A binder for this site on bacterial holo-[acyl-carrier-protein] synthase has to cover a largely helical surface where aromatic and aliphatic side chains lie among arginines and acidic groups. Burying the nonpolar parts is generally favorable, while burying a charge without a partner is costly.

Target sequence: MVGVDLVEVGRIRDVASRFGDRFLKRVFTRRELEYCTGRRDPYPHLAARWAAKEAFVKALGAGFGRGIKWKDVELLPGGDRPYLVLSGRASELLGEGRAEVSISHTDSYAVAVVVIFPR

The starting binder is a 123-residue nanobody: QVQLVESGGGLVQAGGSLRLSCAASGRTLSSYIIGWFRQAPGKERESVAAILGTGDITHYADSVKGRFTISRDNSKNTVYLQMNSLKPEDTAVYYCAAERLFSSSRPKEYDYWGQGTQVTVSS

Folding the sequences together gives this model.
């Protein structure tokens, strides 16, 4: 099972400008925000986190809202590469499966690929 | 695919109130921004209010701030616009629209639009 998502960095800037920090705190975990805002330009990194959340739910064939919440899918920096931390409904639907993620971004776009390996 | 249907428009005297409804079908709106727009005759369509699909984060045009309230009923997949202290300048066709929160394919455009509902405020 595989999901991919491509996010325009300018899009996340536009939404944040309309809704302010309340939007960021609704979508991203404290740990995600701490990492991203520690960067010179946080928006490519925020876009990558969103792309990872979308790519994961696409890989499951599930959706956000009453199913999976945005914060249930957390992308954290790792030593060699970033990794997913799953909670709530996302963890329940994954079950005994394993999710792997890879990301890349430019100043303009971020991409995430999530592969789910069933048990 | 999302379908949007507006209702609640009508004729009202200045100072009065109306509540518009935007019922969505097809998909849960949690990953969407839902907005109300209006267009008066001879004018460009303008944004009035917007809400994140989660129902707690809103934005308003300066011309309606303090008078209009956008809200969502999570159980009914419906977004409301409560319009109080209406003025003749609020006369327009009001449209509900929805766009994906982070769509990569259509920057700055809403993906789905309703057919509109007329609001007329008489002096």

Numbering runs sequentially along each chain, without an antibody scheme. All structures and effects reported here come from computational prediction, not measurement. Initially, the binder's CDR2 loop lies against target F19, R22, R26 and W70, while CDR3 meets target R11 and R18 and nonpolar residues including V15, F23 and W50.

The first design replaces R with D at position 100 in CDR3, and predicted binding weakens relative to the start. Binder R100 makes a backbone hydrogen bond to target R11, whereas the variant has no reliable pose. A backbone contact does not explain this side-chain preference.

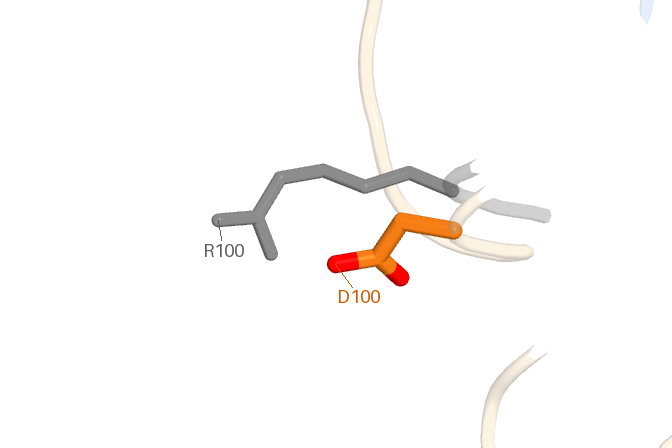
R to D at position 100, with no target residue near enough to draw; close-ups show old side chains in gray, new ones in orange and target residues in blue. The close-ups each come from a single predicted structure, whose polar contacts are dashed; a bond that most other predictions lack is treated as absent in the text.

Our model suggests that G to F at position 55 with I to V at position 57, both in CDR2, enhances recognition. Where glycine had no stable contact, binder F55 packs against target F23, R26, V27, W50 and W70, and its backbone hydrogen-bonds to R26. Binder V57 keeps target F19 and R22, while binder T54 and D56 lose their polar bonds to R26. Aromatic burial plausibly outweighs those losses, though neither replacement is isolated. Both are carried forward.

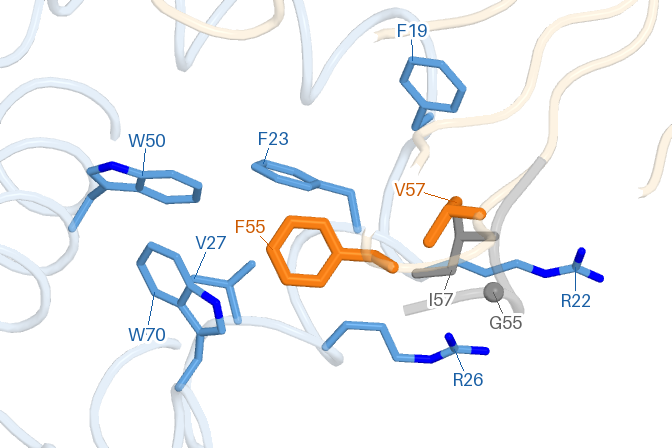
G to F at position 55 and I to V at position 57, with target F23, R26, W50 and W70.

Predicted binding after D to Y at position 56 and E to D at position 99 is far worse than that of the best design so far. Binder D56 had no persistent contact, but E99 formed salt bridges with target R11 and R18. The shorter aspartate may not reach both, although the variant's pose is too uncertain to tell.

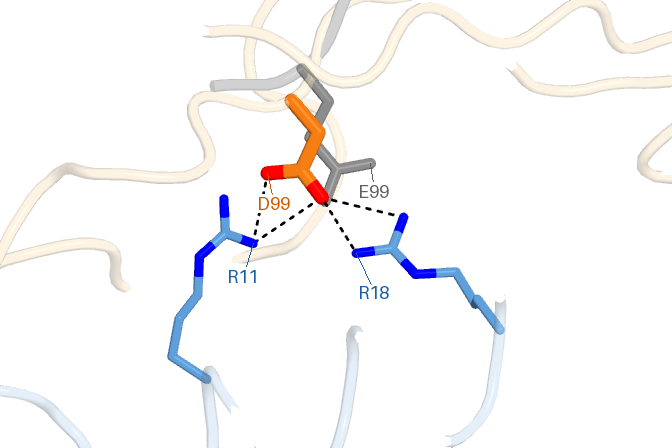
E to D at position 99, with target R11 and R18.

With F to Y at position 55 and V to F at position 57, modelled binding suffers greatly, and no dependable pose emerges. The replacements may force a hydroxyl into the target's aromatic cluster and crowd its F19 and R22.

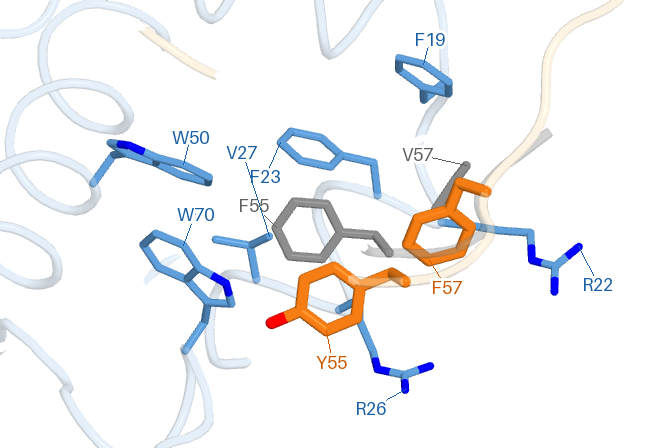
F to Y at position 55 and V to F at position 57, with target F19, R22, F23 and W70.

In the design combining I to Y at position 33 in CDR1 with F to Y at position 55, the predicted interaction is greatly weakened. Binder I33 had rested on target R18 and F19, and the new placement is uncertain. Both designs containing Y55 fare badly, consistent with a poorly accommodated hydroxyl, but each carries another enlarged side chain.

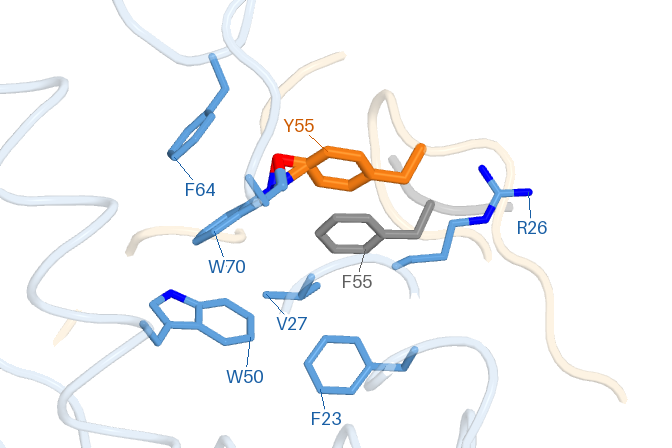
F to Y at position 55, with target F23, W50, F64 and W70.

For E to R at position 109 in CDR3, the prediction is improved binding. The glutamate had no lasting contact, whereas binder R109 forms a salt bridge with target D14 and packs against target R18. The new ion pair probably outweighs repulsion between the arginines, and the replacement is retained.

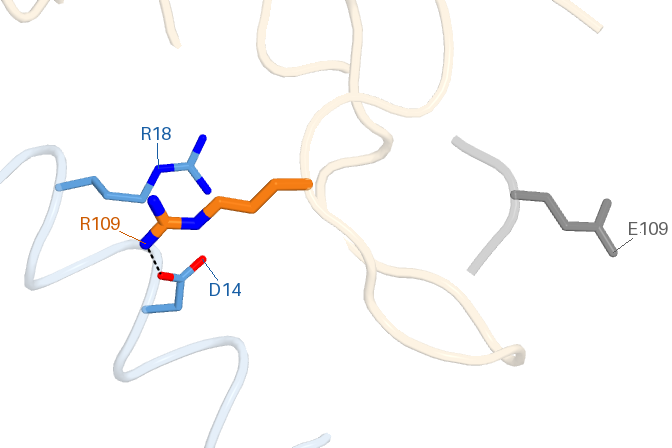
E to R at position 109, the old binder overlaid on the new pose, with target D14 and R18.

The model indicates that L to I at position 52 with F to R at position 102 enhances recognition. Binder I52 touches target F19 and F23, as leucine did. Binder R102 gives up the phenylalanine's packing on target R11 and I12, keeps W50, and gains salt bridges to D5 and E54 and a hydrogen bond to the L6 backbone. Charge pairing is a plausible explanation, though neither replacement is tested alone. Both are kept.

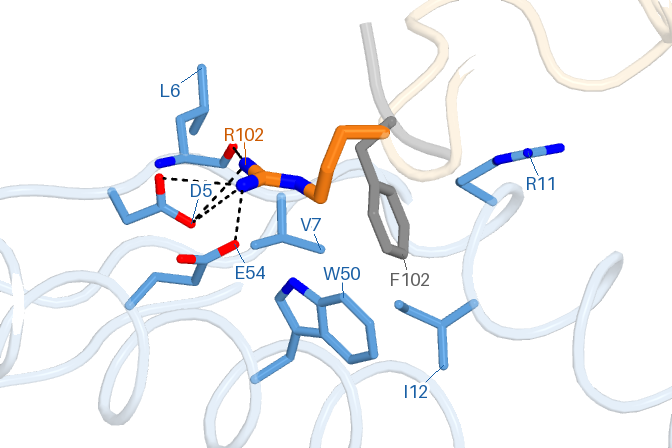
F to R at position 102, with target D5, L6, W50 and E54.

Expected binding after S to D at position 103 is on par with that of the best design so far. Serine grazes target E8, and aspartate only brushes E8 and R11, apparently too lightly for its charge to matter. Serine stays.

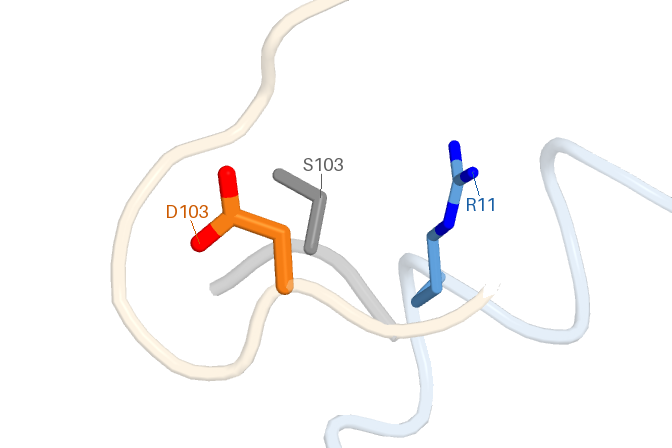
S to D at position 103, with target R11.

With A to W at position 50 and R to N at position 100, predicted binding suffers severely. Binder position 50 still contacts target F19 and position 100 keeps its backbone bond to R11, but binder V57 loses target F23. The bulky tryptophan may displace CDR2, yet losing R100 could also contribute, as the first design suggests.

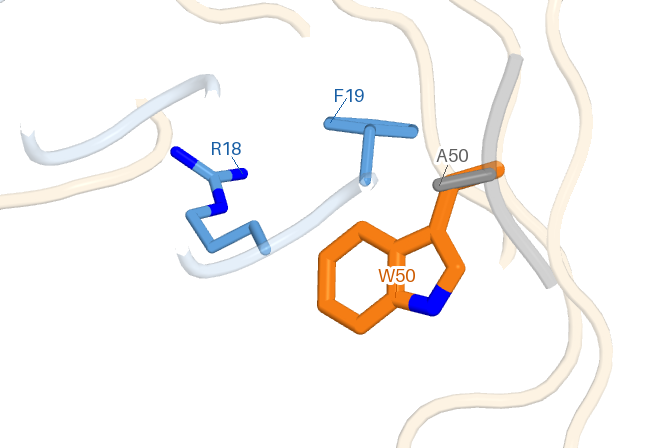
A to W at position 50, with target R18 and F19.

In the design with T to Q at position 58 and S to H at position 104, the modelled interaction is preserved. Either residue at 58 hydrogen-bonds to target R22, and neither at 104 engages the target consistently. The pair is not adopted.

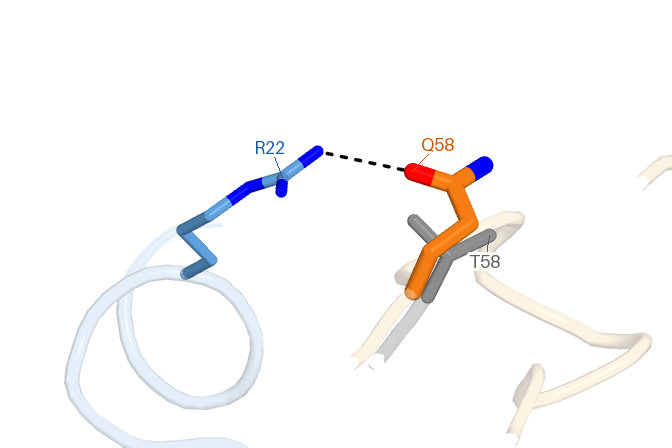
T to Q at position 58, with target R22.

For S to W at position 103, predicted binding is essentially unchanged. Unlike serine, binder W103 packs against target R11, I12, V15, F23 and W50 and makes a backbone hydrogen bond with E8. However, binder L101 loses V15 and W50, so the tryptophan seems largely to take over surface already covered. Serine again stays.

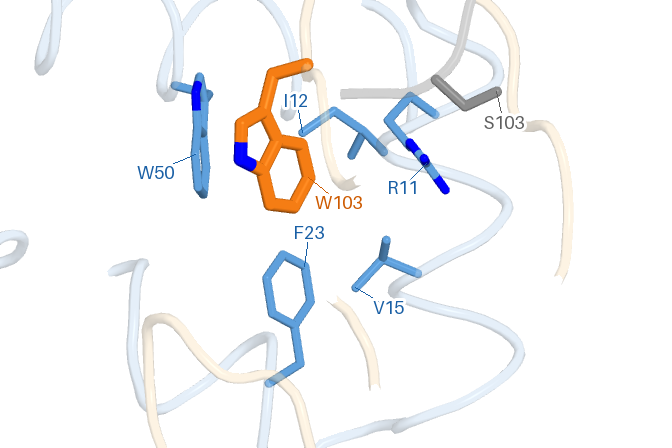
S to W at position 103, the old binder overlaid on the new pose, with target I12, V15, F23 and W50.

Our model suggests that R to K at position 106 with Y to R at position 110 strongly hinders recognition. Position 106 makes no regular contact in either form. The hydrogen bond from binder Y110 to target R18 disappears, as does the bridge from binder R109 to target D14. Added positive charge near R18 may unsettle this part of CDR3.

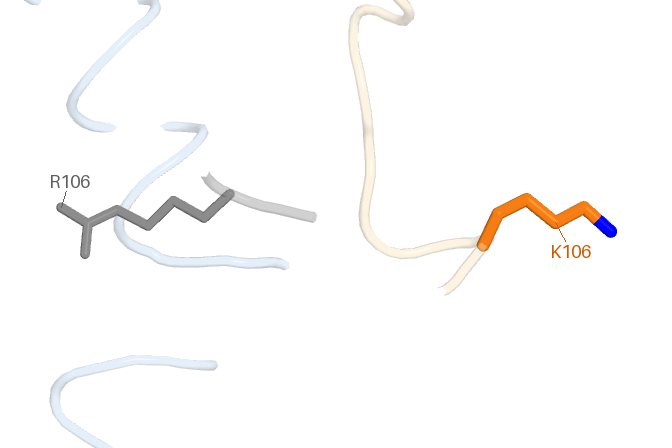
R to K at position 106, the old binder overlaid on the new pose, with no target residue in range.

Computed binding after R to D at position 109 is worse than that of the best design so far. Like the original glutamate, aspartate finds no stable partner, and the bridge to target D14 is lost. This supports a preference for positive charge here.

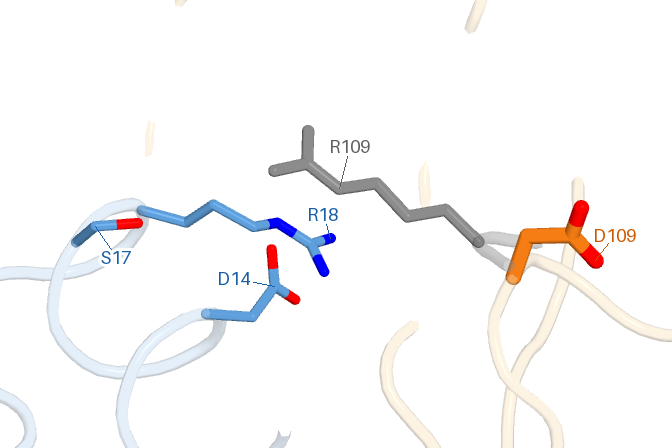
R to D at position 109, with target D14, S17 and R18.

With R to S at position 106, predicted binding is about the same. Arginine had no sustained contact and serine merely skims target E8, suggesting a peripheral position. Arginine remains.

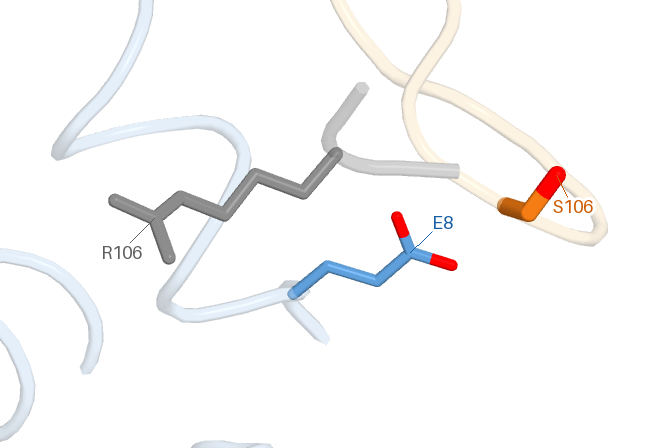
R to S at position 106, the old binder overlaid on the new pose, with target E8.

In the design with I to M at position 33, the modelled interaction is much weaker. Both residues pack against target V15 and F19, so the contacts leave the drop unexplained. Rigid, branched isoleucine may fit better than flexible methionine.

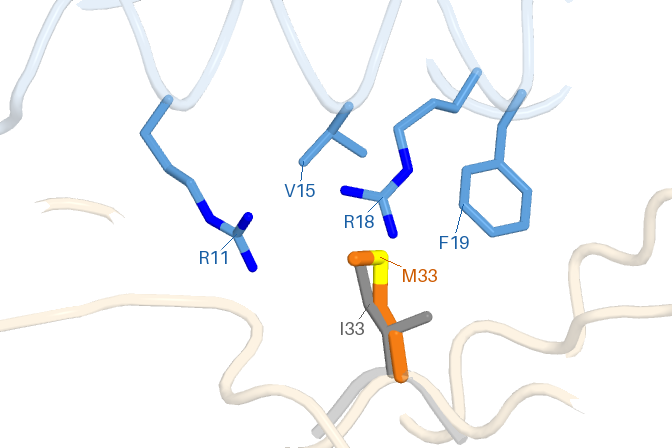
I to M at position 33, with target V15, R18 and F19.

For G to V at position 53 in CDR2, the prediction is stronger binding. Neither residue contacts the target steadily, so any benefit is presumably indirect, perhaps a stiffening of the loop that presents binder F55. Valine is carried forward.

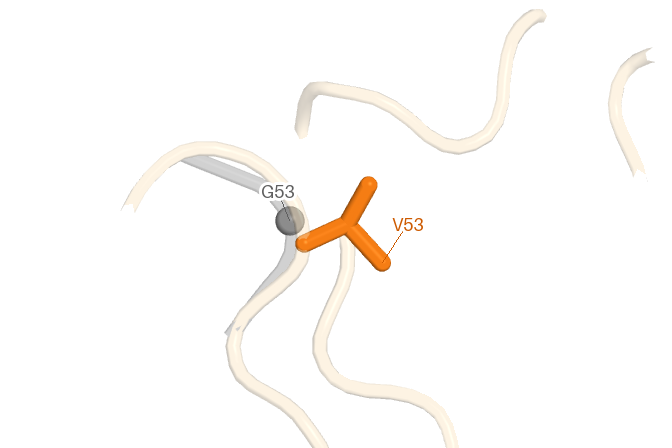
G to V at position 53, with no target residue close enough to draw.

The model suggests that E to H at position 99 with P to L at position 107 greatly hinders recognition. Binder H99 makes only hydrogen bonds where glutamate formed salt bridges with target R11 and R18, and L107 loses proline's slight touch on target E8. The backbone bonds from binder R100 and L101 to R11 also vanish. Both lost charge and altered loop shape could be responsible.

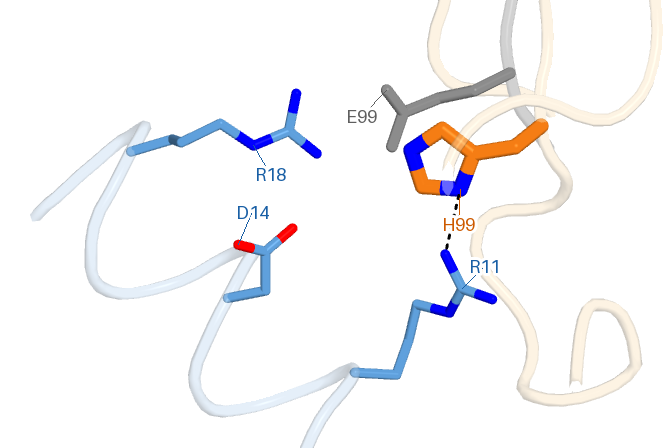
E to H at position 99, with target R11, D14 and R18.

Predicted binding after K to E at position 108 is comparable to that of the best design so far. The backbone bond from binder K108 to target R11 is lost at little apparent cost, and lysine is kept.

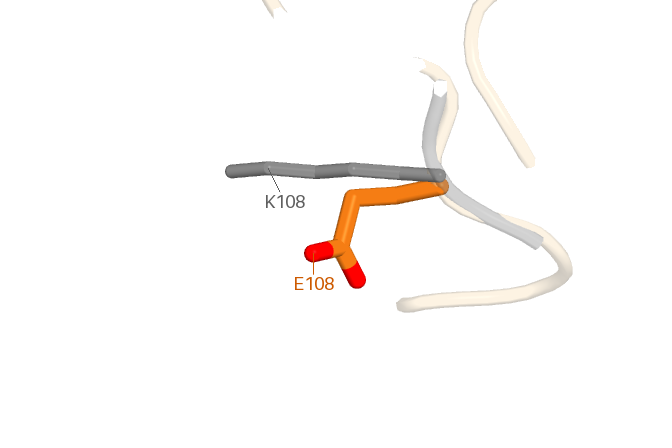
K to E at position 108, with no target residue in range.

The best design overall carries I52, V53, F55, V57, R102 and R109. It has a confidently modelled interface and is predicted to bind far better than the start.

Final sequence: QVQLVESGGGLVQAGGSLRLSCAASGRTLSSYIIGWFRQAPGKERESVAAIIVTFDVTHYADSVKGRFTISRDNSKNTVYLQMNSLKPEDTAVYYCAAERLRSSSRPKRYDYWGQGTQVTVSS

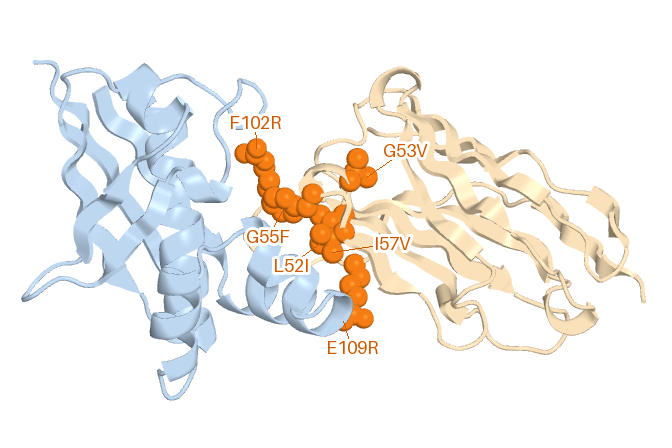
The final complex, with the target pale blue, the binder pale orange and side chains that differ from the start as orange spheres.

The predictions favor a nonpolar core with matched charges around it. Binder F55 fills the cluster of target F23, V27, W50 and W70, while compact I33, A50, I52 and V57 surround target F19, and L101 covers V15 and W50. Valine at 53 is favored without direct contact. In CDR3, the preferred pattern is glutamate at 99 for target R11 and R18, arginine at 102 for E54, arginine at 109 for D14 and tyrosine at 110 for R18. Positions 58, 103, 104, 106 and 108 tolerate the replacements tried.

The predictions argue against methionine at 33 and acidic residues at 100 or 109. Less certainly, because these replacements came in pairs, they disfavor tyrosine at 55, large aromatics at 33, 50 or 57, aspartate or histidine at 99, and arginine at 110.